Side-chain swaps in a minibinder for a bacterial sigma factor

The target is a bacterial Sigma-70 family RNA polymerase sigma factor, or possibly one domain of it: MLVRRWTPKMTAHAWRLLGEREPARDAVQESWTQALRGLARLKEDRAFAVWILRIVTRQCAAHIKLRQRDRALAEREAREPRETGAGSRAELAPDQARVREALASLPPAQSAAIALFYLQDMTIAEVAVALDVPAGTVKTRLMHAREKLRAFLEGEIDERS

The starting design is an 87-residue minibinder: MSEEVKRLKKYLKILKKYRKKLEKGDINLEEAFKEINKAKGDEDPLFDRIMIQLEINSDNKKRLLKAFKKLEKIVKKAIKEAEKKEQ

Here is the predicted structure of the unmutated complex.
């Protein structure tokens, strides 16, 4: 019941952070594997929400680091580059999915804060717990993320396509 | 009519409703967000676009009005494309 109810929310969160559907599903599966190993007697929906989305956020960060390492390795060896970024752009829907592209282009800490606060309806305090940072840091991340997102989405009007 | 087209048309109706309220100075964005949340699909990137575009512009009426108009344009285009696939 928890798995069925929360998997869509976790998948949407991971897709926002990773920009690609299949890595997002992998991160969620890995998150459930970790959650089931450490799942204690959680009875509160808000505490569970913060806890599970922290795990998803950490798994997404790991995927981002692997993606960066793979790109750096491919460039250094001058072999057939495997560009996961190209796959990310190919998976994004047309104009209606543009914001997920924008979220994936932000610094990961900023995209995580925006996604938790605006798209998962968390309070500043809940986001601070989920990201393991002070509330002031969350506010600063949101401020910078808002400015970058505004510029990205407004630049859409000035683009040729 | 597909479920996608029904959802898109509902988004457009909600966006037009609250744009008109904004023009009258009588908007409640929390009500708008509740309606949008009820209309969303499971893996719905358009939901993210609507929410983020409105939220990041919510502190300025001129920018918020521009955001509504842009979102309506995006949703109208999506409806046309989805209806073509049904033919």
């Amino acid at each position: 019941m928890l798995v069925r109810r929360w998997t869509p929310k976790m998948t949407a969160h991971a897709w926002r952070l990773l920009g690609e559907r299949e890595p997002a599903r992998d991160a969620v599966q890995e998150s459930w594997t970790q959650a089931l190993r450490g799942l204690a007697r959680l009875k509160e929906d808000r505490a569970f929400a913060v806890w599970i989305l922290r795990i998803v956020t950490r798994q997404c960060a790991a995927h981002i680091k692997l993606r960066q390492r793979d790109r750096a390795l491919a460039e250094r060896e001058a072999r057939e580059p495997r560009e996961t970024g190209a796959g990310s752009r190919a998976e994004l829907a047309p104009d209606q999915a543009r914001v997920r592209e924008a979220l994936a282009s932000l610094p990961p800490a900023q995209s995580a804060a925006i996604a938790l606060f605006y798209l998962q309806d968390m309070t500043i305090a809940e986001v601070a717990v989920a990201l393991d940072v002070p509330a002031g840091t969350v506010k600063t991340r949101l401020m910078h993320a808002r400015e970058k997102l505004r510029a990205f989405l407004e630049g859409e009007i000035d683009e040729r396509s | 009519m597909s479920e996608e087209v029904k959802r898109l048309k509902k988004y457009l109706k909600i966006l037009k409703k609250y744009r008109k309220k904004l023009e009258k100075g009588d908007i409640n964005l929390e009500e708008a967000f509740k309606e949008i949340n009820k209309a969303k699909g499971d893996e719905d990137p358009l939901f993210d676009r609507i929410m983020i575009q409105l939220e990041i512009n919510s502190d300025n009426k001129k920018r918020l009005l521009k955001a509504f108009k842009k979102l309506e344009k995006i949703v109208k285009k999506a409806i046309k494309e989805a209806e073509k696939k049904e033919q």

The site is mostly helical, with nonpolar side chains set among charged ones. The binder's third helix lays Met51, Ile52 and Ile56 across the target's Val99, Leu119 and Leu149. Around them, binder Glu43 and Asp48 pair with target arginines, and binder Arg49 with target Glu156. All structures and binding effects here are computed, and would take experiments to confirm.

Each variant is built on and compared with the best design so far, called the reference.

Is changing proline 45 to phenylalanine, aspartate 48 to asparagine and methionine 51 to alanine enhancing, neutral or detrimental? Strongly detrimental to predicted affinity, with no reliable bound structure. In the reference, Pro45 rests on target Trp15 and Arg100, Asp48 forms salt bridges with target Arg16 and Arg100, and Met51 touches target Leu119. Added bulk, lost charge or lost packing could each be responsible.

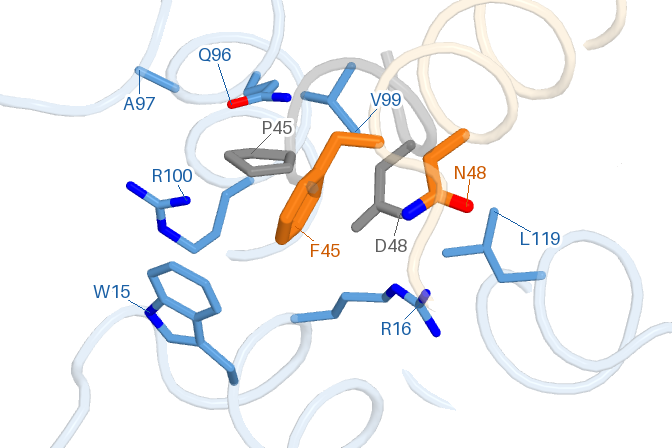
Aspartate 48 to asparagine and proline 45 to phenylalanine, with old side chains gray, new ones orange, and target residues including Trp15, Arg16 and Arg100 blue. Only one of the repeated predictions is pictured each time, with dashes for its possible hydrogen bonds; only those that persist from model to model count as bonds in the text.

Does a variant with isoleucine 52 to valine and isoleucine 56 to tyrosine gain or lose affinity? It is predicted to lose a great deal, and cannot be placed with confidence. Ile52 normally sits against target Val99 and Leu119, and Ile56 against target Leu149 and Arg150. Valine may fall short of the first surface, or tyrosine may crowd the second.

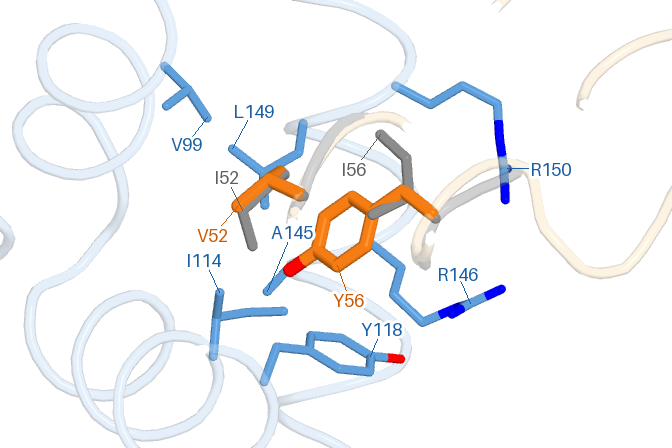
Isoleucine 56 to tyrosine and isoleucine 52 to valine, overlaid on the reference pose near target Val99, Leu149 and Arg150.

Suppose we change arginine 49 to leucine, isoleucine 52 to valine and aspartate 59 to asparagine: is binding predicted to drop? Yes, steeply, and no convincing complex forms. Leucine cannot reproduce Arg49's salt bridge to target Glu156, and its hydrogen bond to the target's Asp95 backbone is also at risk, while Asp59 had little contact to lose. Valine 52 is again a suspect, though it is not tested alone.

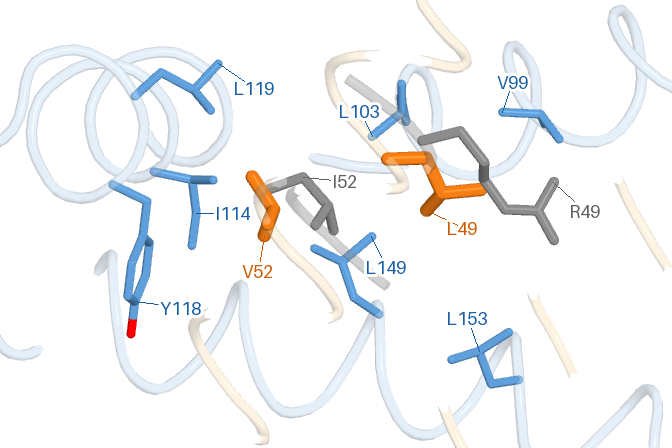
Isoleucine 52 to valine and arginine 49 to leucine, near target Val99, Leu103 and Leu119.

What does alanine 78 to histidine do to binding? It leaves predicted binding about unchanged, so the reference stays. Either side chain, on the fourth helix, only grazes target Gln96. Some packing by binder Pro45 and Asp48 disappears without evident cost.

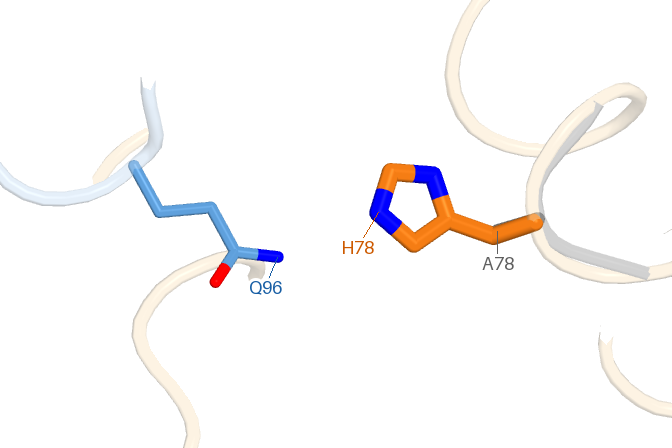
Alanine 78 to histidine beside target Gln96, with the old binder overlaid on the new pose.

Does leucine 46 to glutamate count as helpful, neutral or harmful? Very harmful to modelled binding, leaving no dependable pose. Leu46 only brushes target Gln96, so its contacts do not explain this. A charge here might disturb how the third helix sits within the binder.

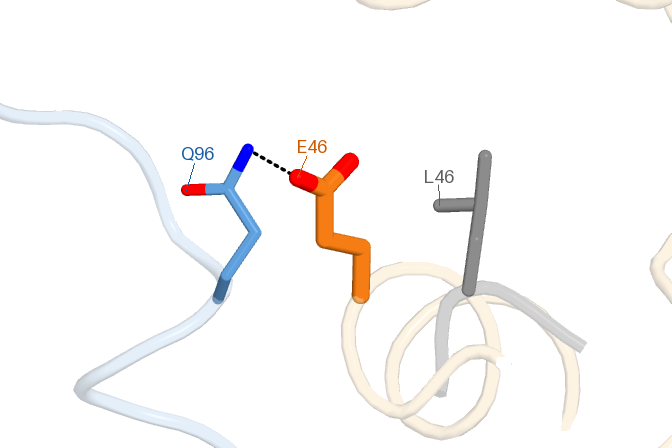
Leucine 46 to glutamate beside target Gln96.

Is affinity gained or lost with methionine 1 to proline and asparagine 37 to histidine? Predicted affinity is gained, and this becomes the reference. Asn37, on the second helix, had no stable partner, whereas His37 hydrogen-bonds to the backbone of target Tyr118 and lies against target Leu119 and Asp121. Elsewhere, binder Asp42 gains a salt bridge to target Lys9. Position 1 stays out of contact, so histidine, whose ring can both pack and hydrogen-bond, is the likelier contributor.

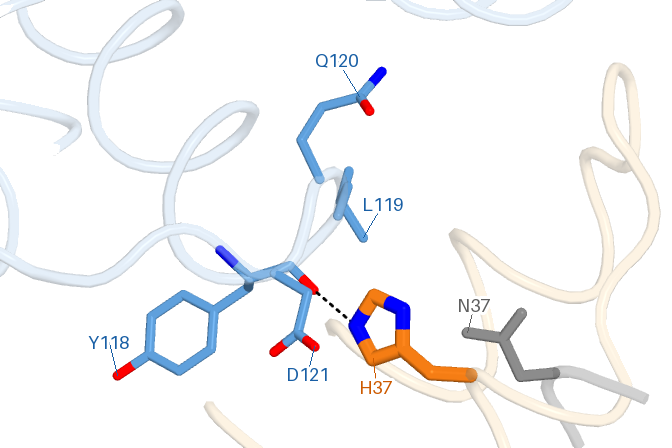
Asparagine 37 to histidine with target Tyr118, Leu119, Gln120 and Asp121.

If we swap glutamate 55 to methionine, is binding expected to fall? No, it is predicted to rise, and the swap is carried forward. In the reference, this third-helix glutamate hydrogen-bonds to target Tyr118 and forms a salt bridge with target Arg146. Methionine gives up those links but still leans on both residues, reaches target Ile114 and bonds to Arg146 through its own backbone. Binder Phe33 also settles against Tyr118. This spot seems to reward nonpolar packing over charge pairing.

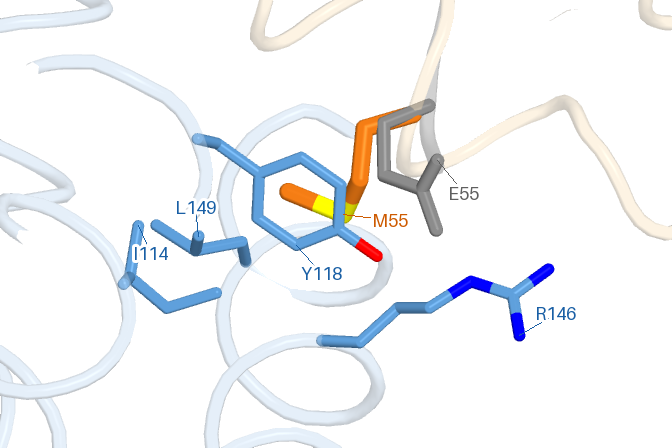
Glutamate 55 to methionine among target Ile114, Tyr118, Arg146 and Leu149.

How do aspartate 48 to serine, arginine 63 to tryptophan and lysine 66 to glutamine affect binding? They impair predicted binding and are dropped. Ser48 offers target Arg16 a hydrogen bond in place of a salt bridge, and binder Ile52 loses touch with target Leu119. On the fourth helix, Trp63 removes a positive charge near target Arg150 but makes little contact, and position 66 stays marginal. Losing the acid may outweigh any relief from repulsion.

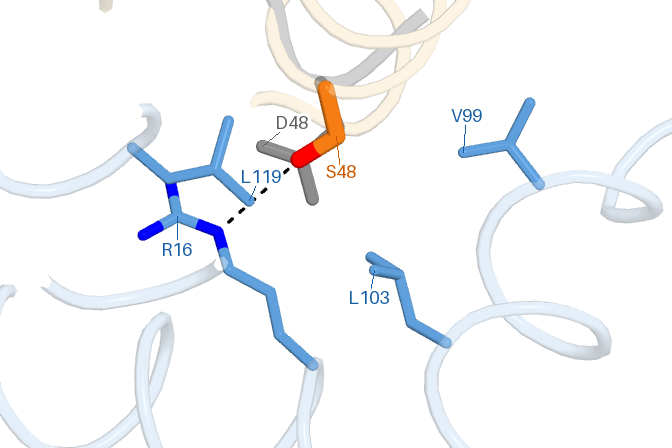
Aspartate 48 to serine near target Arg16, Val99 and Leu119.

Is asparagine 28 to aspartate enhancing, neutral or detrimental? Neutral in the prediction, and not kept. This loop position has no lasting target contact either way. Binder Asp48 picks up a salt bridge to target Arg100, without clear benefit.

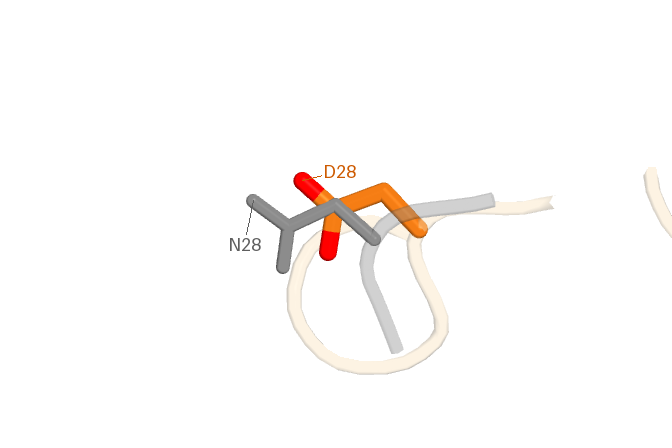
Asparagine 28 to aspartate, with no target residue near enough to draw.

Do alanine 39 to valine, arginine 49 to tyrosine and isoleucine 74 to valine raise or lower affinity? They raise computed affinity, and all three enter the reference. Arg49 had been forming a salt bridge with target Asp95. Tyr49 hydrogen-bonds to it instead and keeps the packing against target Asp95 and Val99, a mixed surface that plausibly suits a ring with a polar tip. Val39 makes no steady contact, Val74 skims Asp95, and binder Asp48 regains its bridge to target Arg100. The credit cannot be assigned to one swap.

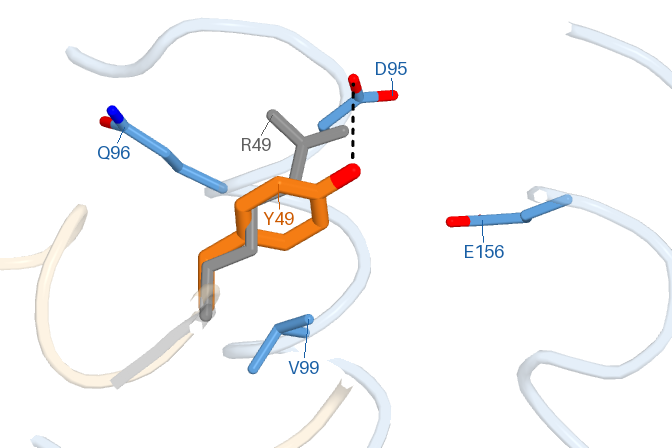
Arginine 49 to tyrosine with target Asp95, Gln96, Val99 and Glu156.

With phenylalanine 33 to proline and phenylalanine 47 to valine, is binding predicted to drop? Yes, it is, so both phenylalanines stay. Their rings cover target Tyr118 and Leu119 respectively, and neither replacement holds that contact. Proline may also distort the second helix.

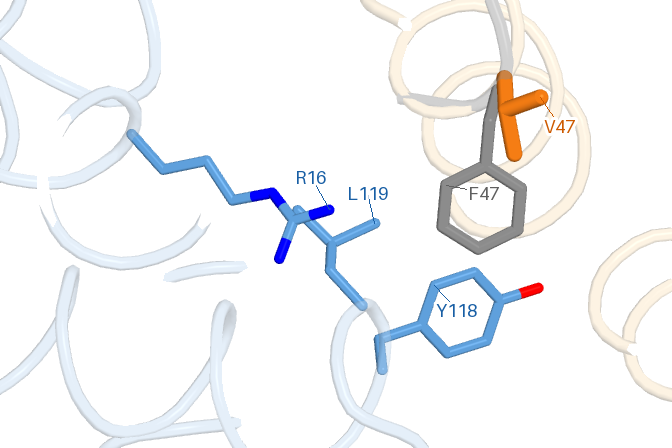
Phenylalanine 47 to valine near target Arg16, Tyr118 and Leu119.

What happens to binding with aspartate 48 to valine and methionine 51 to leucine? It weakens in the prediction, and the reference stands. Leu51 still meets target Leu119, and Val48 touches target Arg16 and Leu119, but the salt bridges to target Arg16 and Arg100 are gone. Binder Asp42 and Glu43 also lose packing. Nonpolar contact seems a poor substitute for a negative charge between arginines.

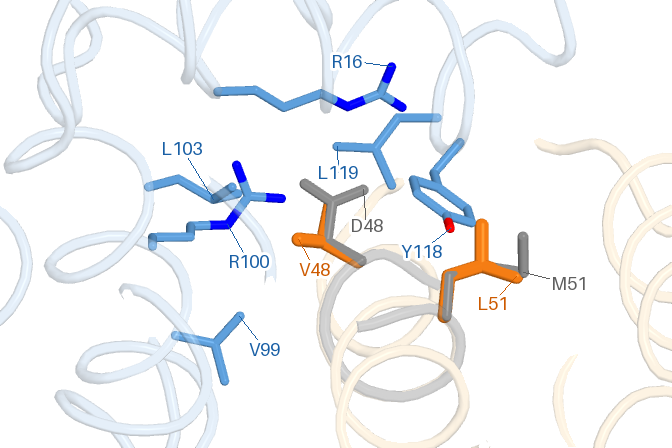
Aspartate 48 to valine and methionine 51 to leucine, near target Arg16, Arg100 and Leu119.

Are isoleucine 27 to leucine, glutamine 53 to leucine and isoleucine 56 to valine helpful, neutral or harmful together? Neutral for predicted affinity, so none is kept. Leu53 rests on target Glu156 and Ile157, which glutamine only brushed, but the shorter Val56 no longer reaches target Leu153. These effects may cancel. Position 27 stays off the interface.

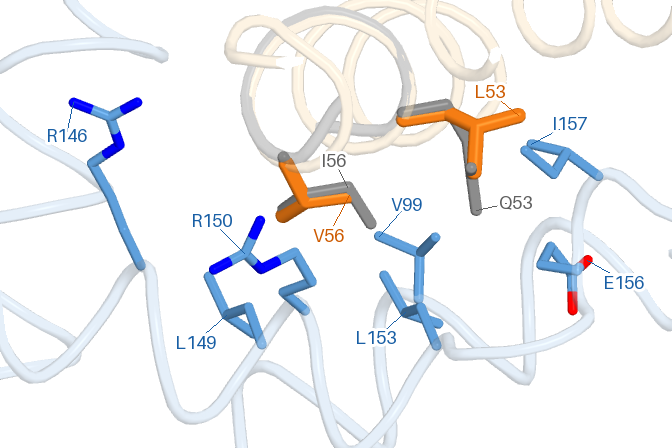
Isoleucine 56 to valine and glutamine 53 to leucine, near target Leu149, Leu153 and Ile157.

Does histidine 37 to glutamine gain or lose affinity? Neither: predicted affinity is about the same, and histidine stays. Glutamine keeps the hydrogen bond to the target's Tyr118 backbone and the contact with target Asp121, while letting go of target Leu119 and Gln120. The hydrogen bond may matter more than the ring, though a new bond from binder Lys40 to the Leu119 backbone could be compensating.

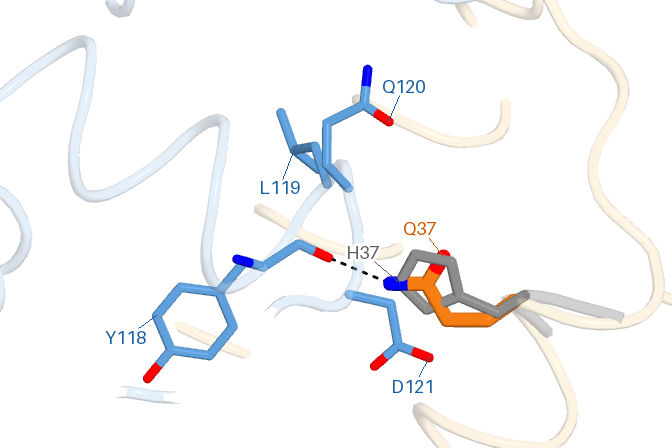
Histidine 37 to glutamine with target Tyr118, Leu119, Gln120 and Asp121.

If we introduce glutamate 43 to glutamine, should binding fall? No, it is predicted to stay level, and the reference is unchanged. This loop residue trades its salt bridge with target Arg21 for a hydrogen bond and still touches target Thr11, so its charge appears dispensable.

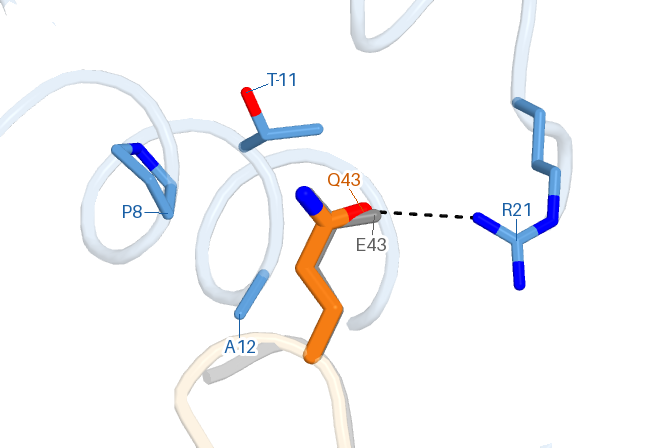
Glutamate 43 to glutamine near target Pro8, Thr11, Ala12 and Arg21.

What do glycine 41 to lysine, glutamine 53 to leucine and isoleucine 56 to valine do to binding? They leave modelled binding much as it was and are set aside. Lys41, in a loop, finds no steady partner. Once more, Leu53 adds packing against target Glu156 and Ile157 while Val56 gives up target Leu153.

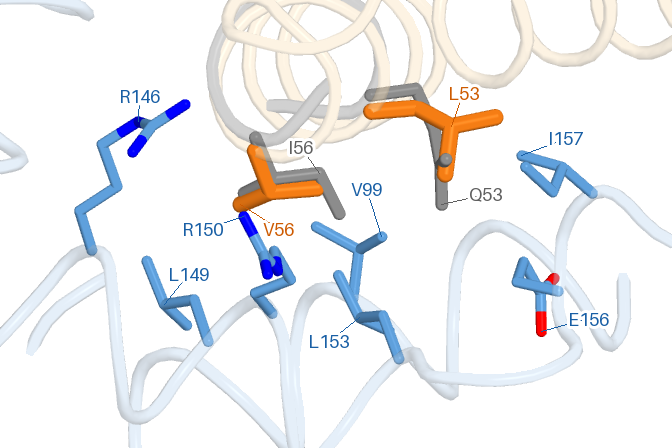
Isoleucine 56 to valine and glutamine 53 to leucine, with target Arg150, Leu153, Glu156 and Ile157.

Is pairing glutamine 53 to leucine with leucine 64 to threonine enhancing, neutral or detrimental? Predicted to be neutral, and not adopted. Position 64 does not engage the target, and Leu53 again meets target Glu156 and Ile157. With Ile56 intact there is still no gain, so Leu53 may simply add little. In every variant carrying it, binder Tyr49 shifts its hydrogen bond from target Asp95 to Glu156.

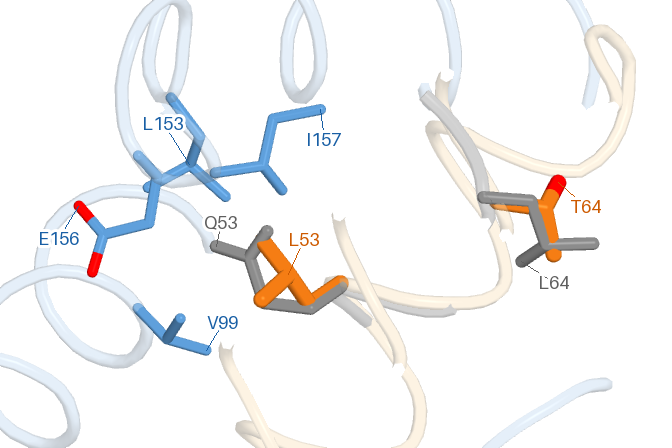
Glutamine 53 to leucine and leucine 64 to threonine, with target Leu153, Glu156 and Ile157.

The best design overall carries Pro1, His37, Val39, Tyr49, Met55 and Val74, has a confidently modelled interface, and is predicted to bind far better than the start: PSEEVKRLKKYLKILKKYRKKLEKGDINLEEAFKEIHKVKGDEDPLFDYIMIQLMINSDNKKRLLKAFKKLEKVVKKAIKEAEKKEQ

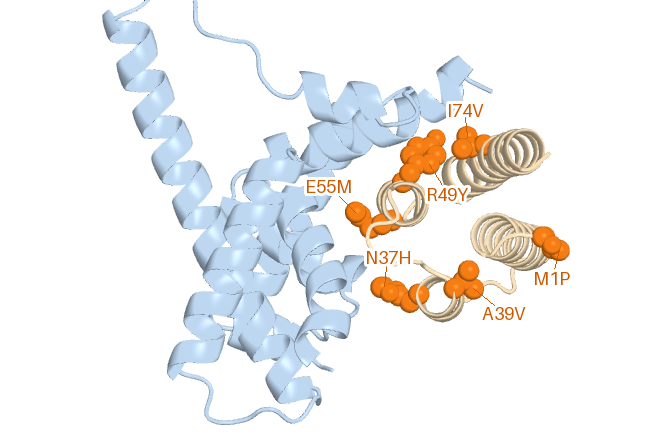
The final complex, with the target pale blue, the binder pale orange and side chains that differ from the start as orange spheres.

The predictions favor a nonpolar face on the binder's third helix, with Phe47, Met51, Ile52 and Ile56 covering the target's Val99, Leu119, Leu149 and Leu153. The clearest single lesson is methionine over glutamate at 55, against target Tyr118 and Arg146. Around that face, they favor an acid at 48 for target Arg16 and Arg100, tyrosine at 49, an aromatic ring at 33, and a hydrogen-bonding histidine or glutamine at 37, though most of these preferences come from combined swaps. Position 43 accepts glutamate or glutamine.

They argue against glutamate at 46 and, less certainly, against removing the charge at 48, stripping the rings from 33 and 47, shortening Ile52, or putting large aromatic side chains at 45 or 56.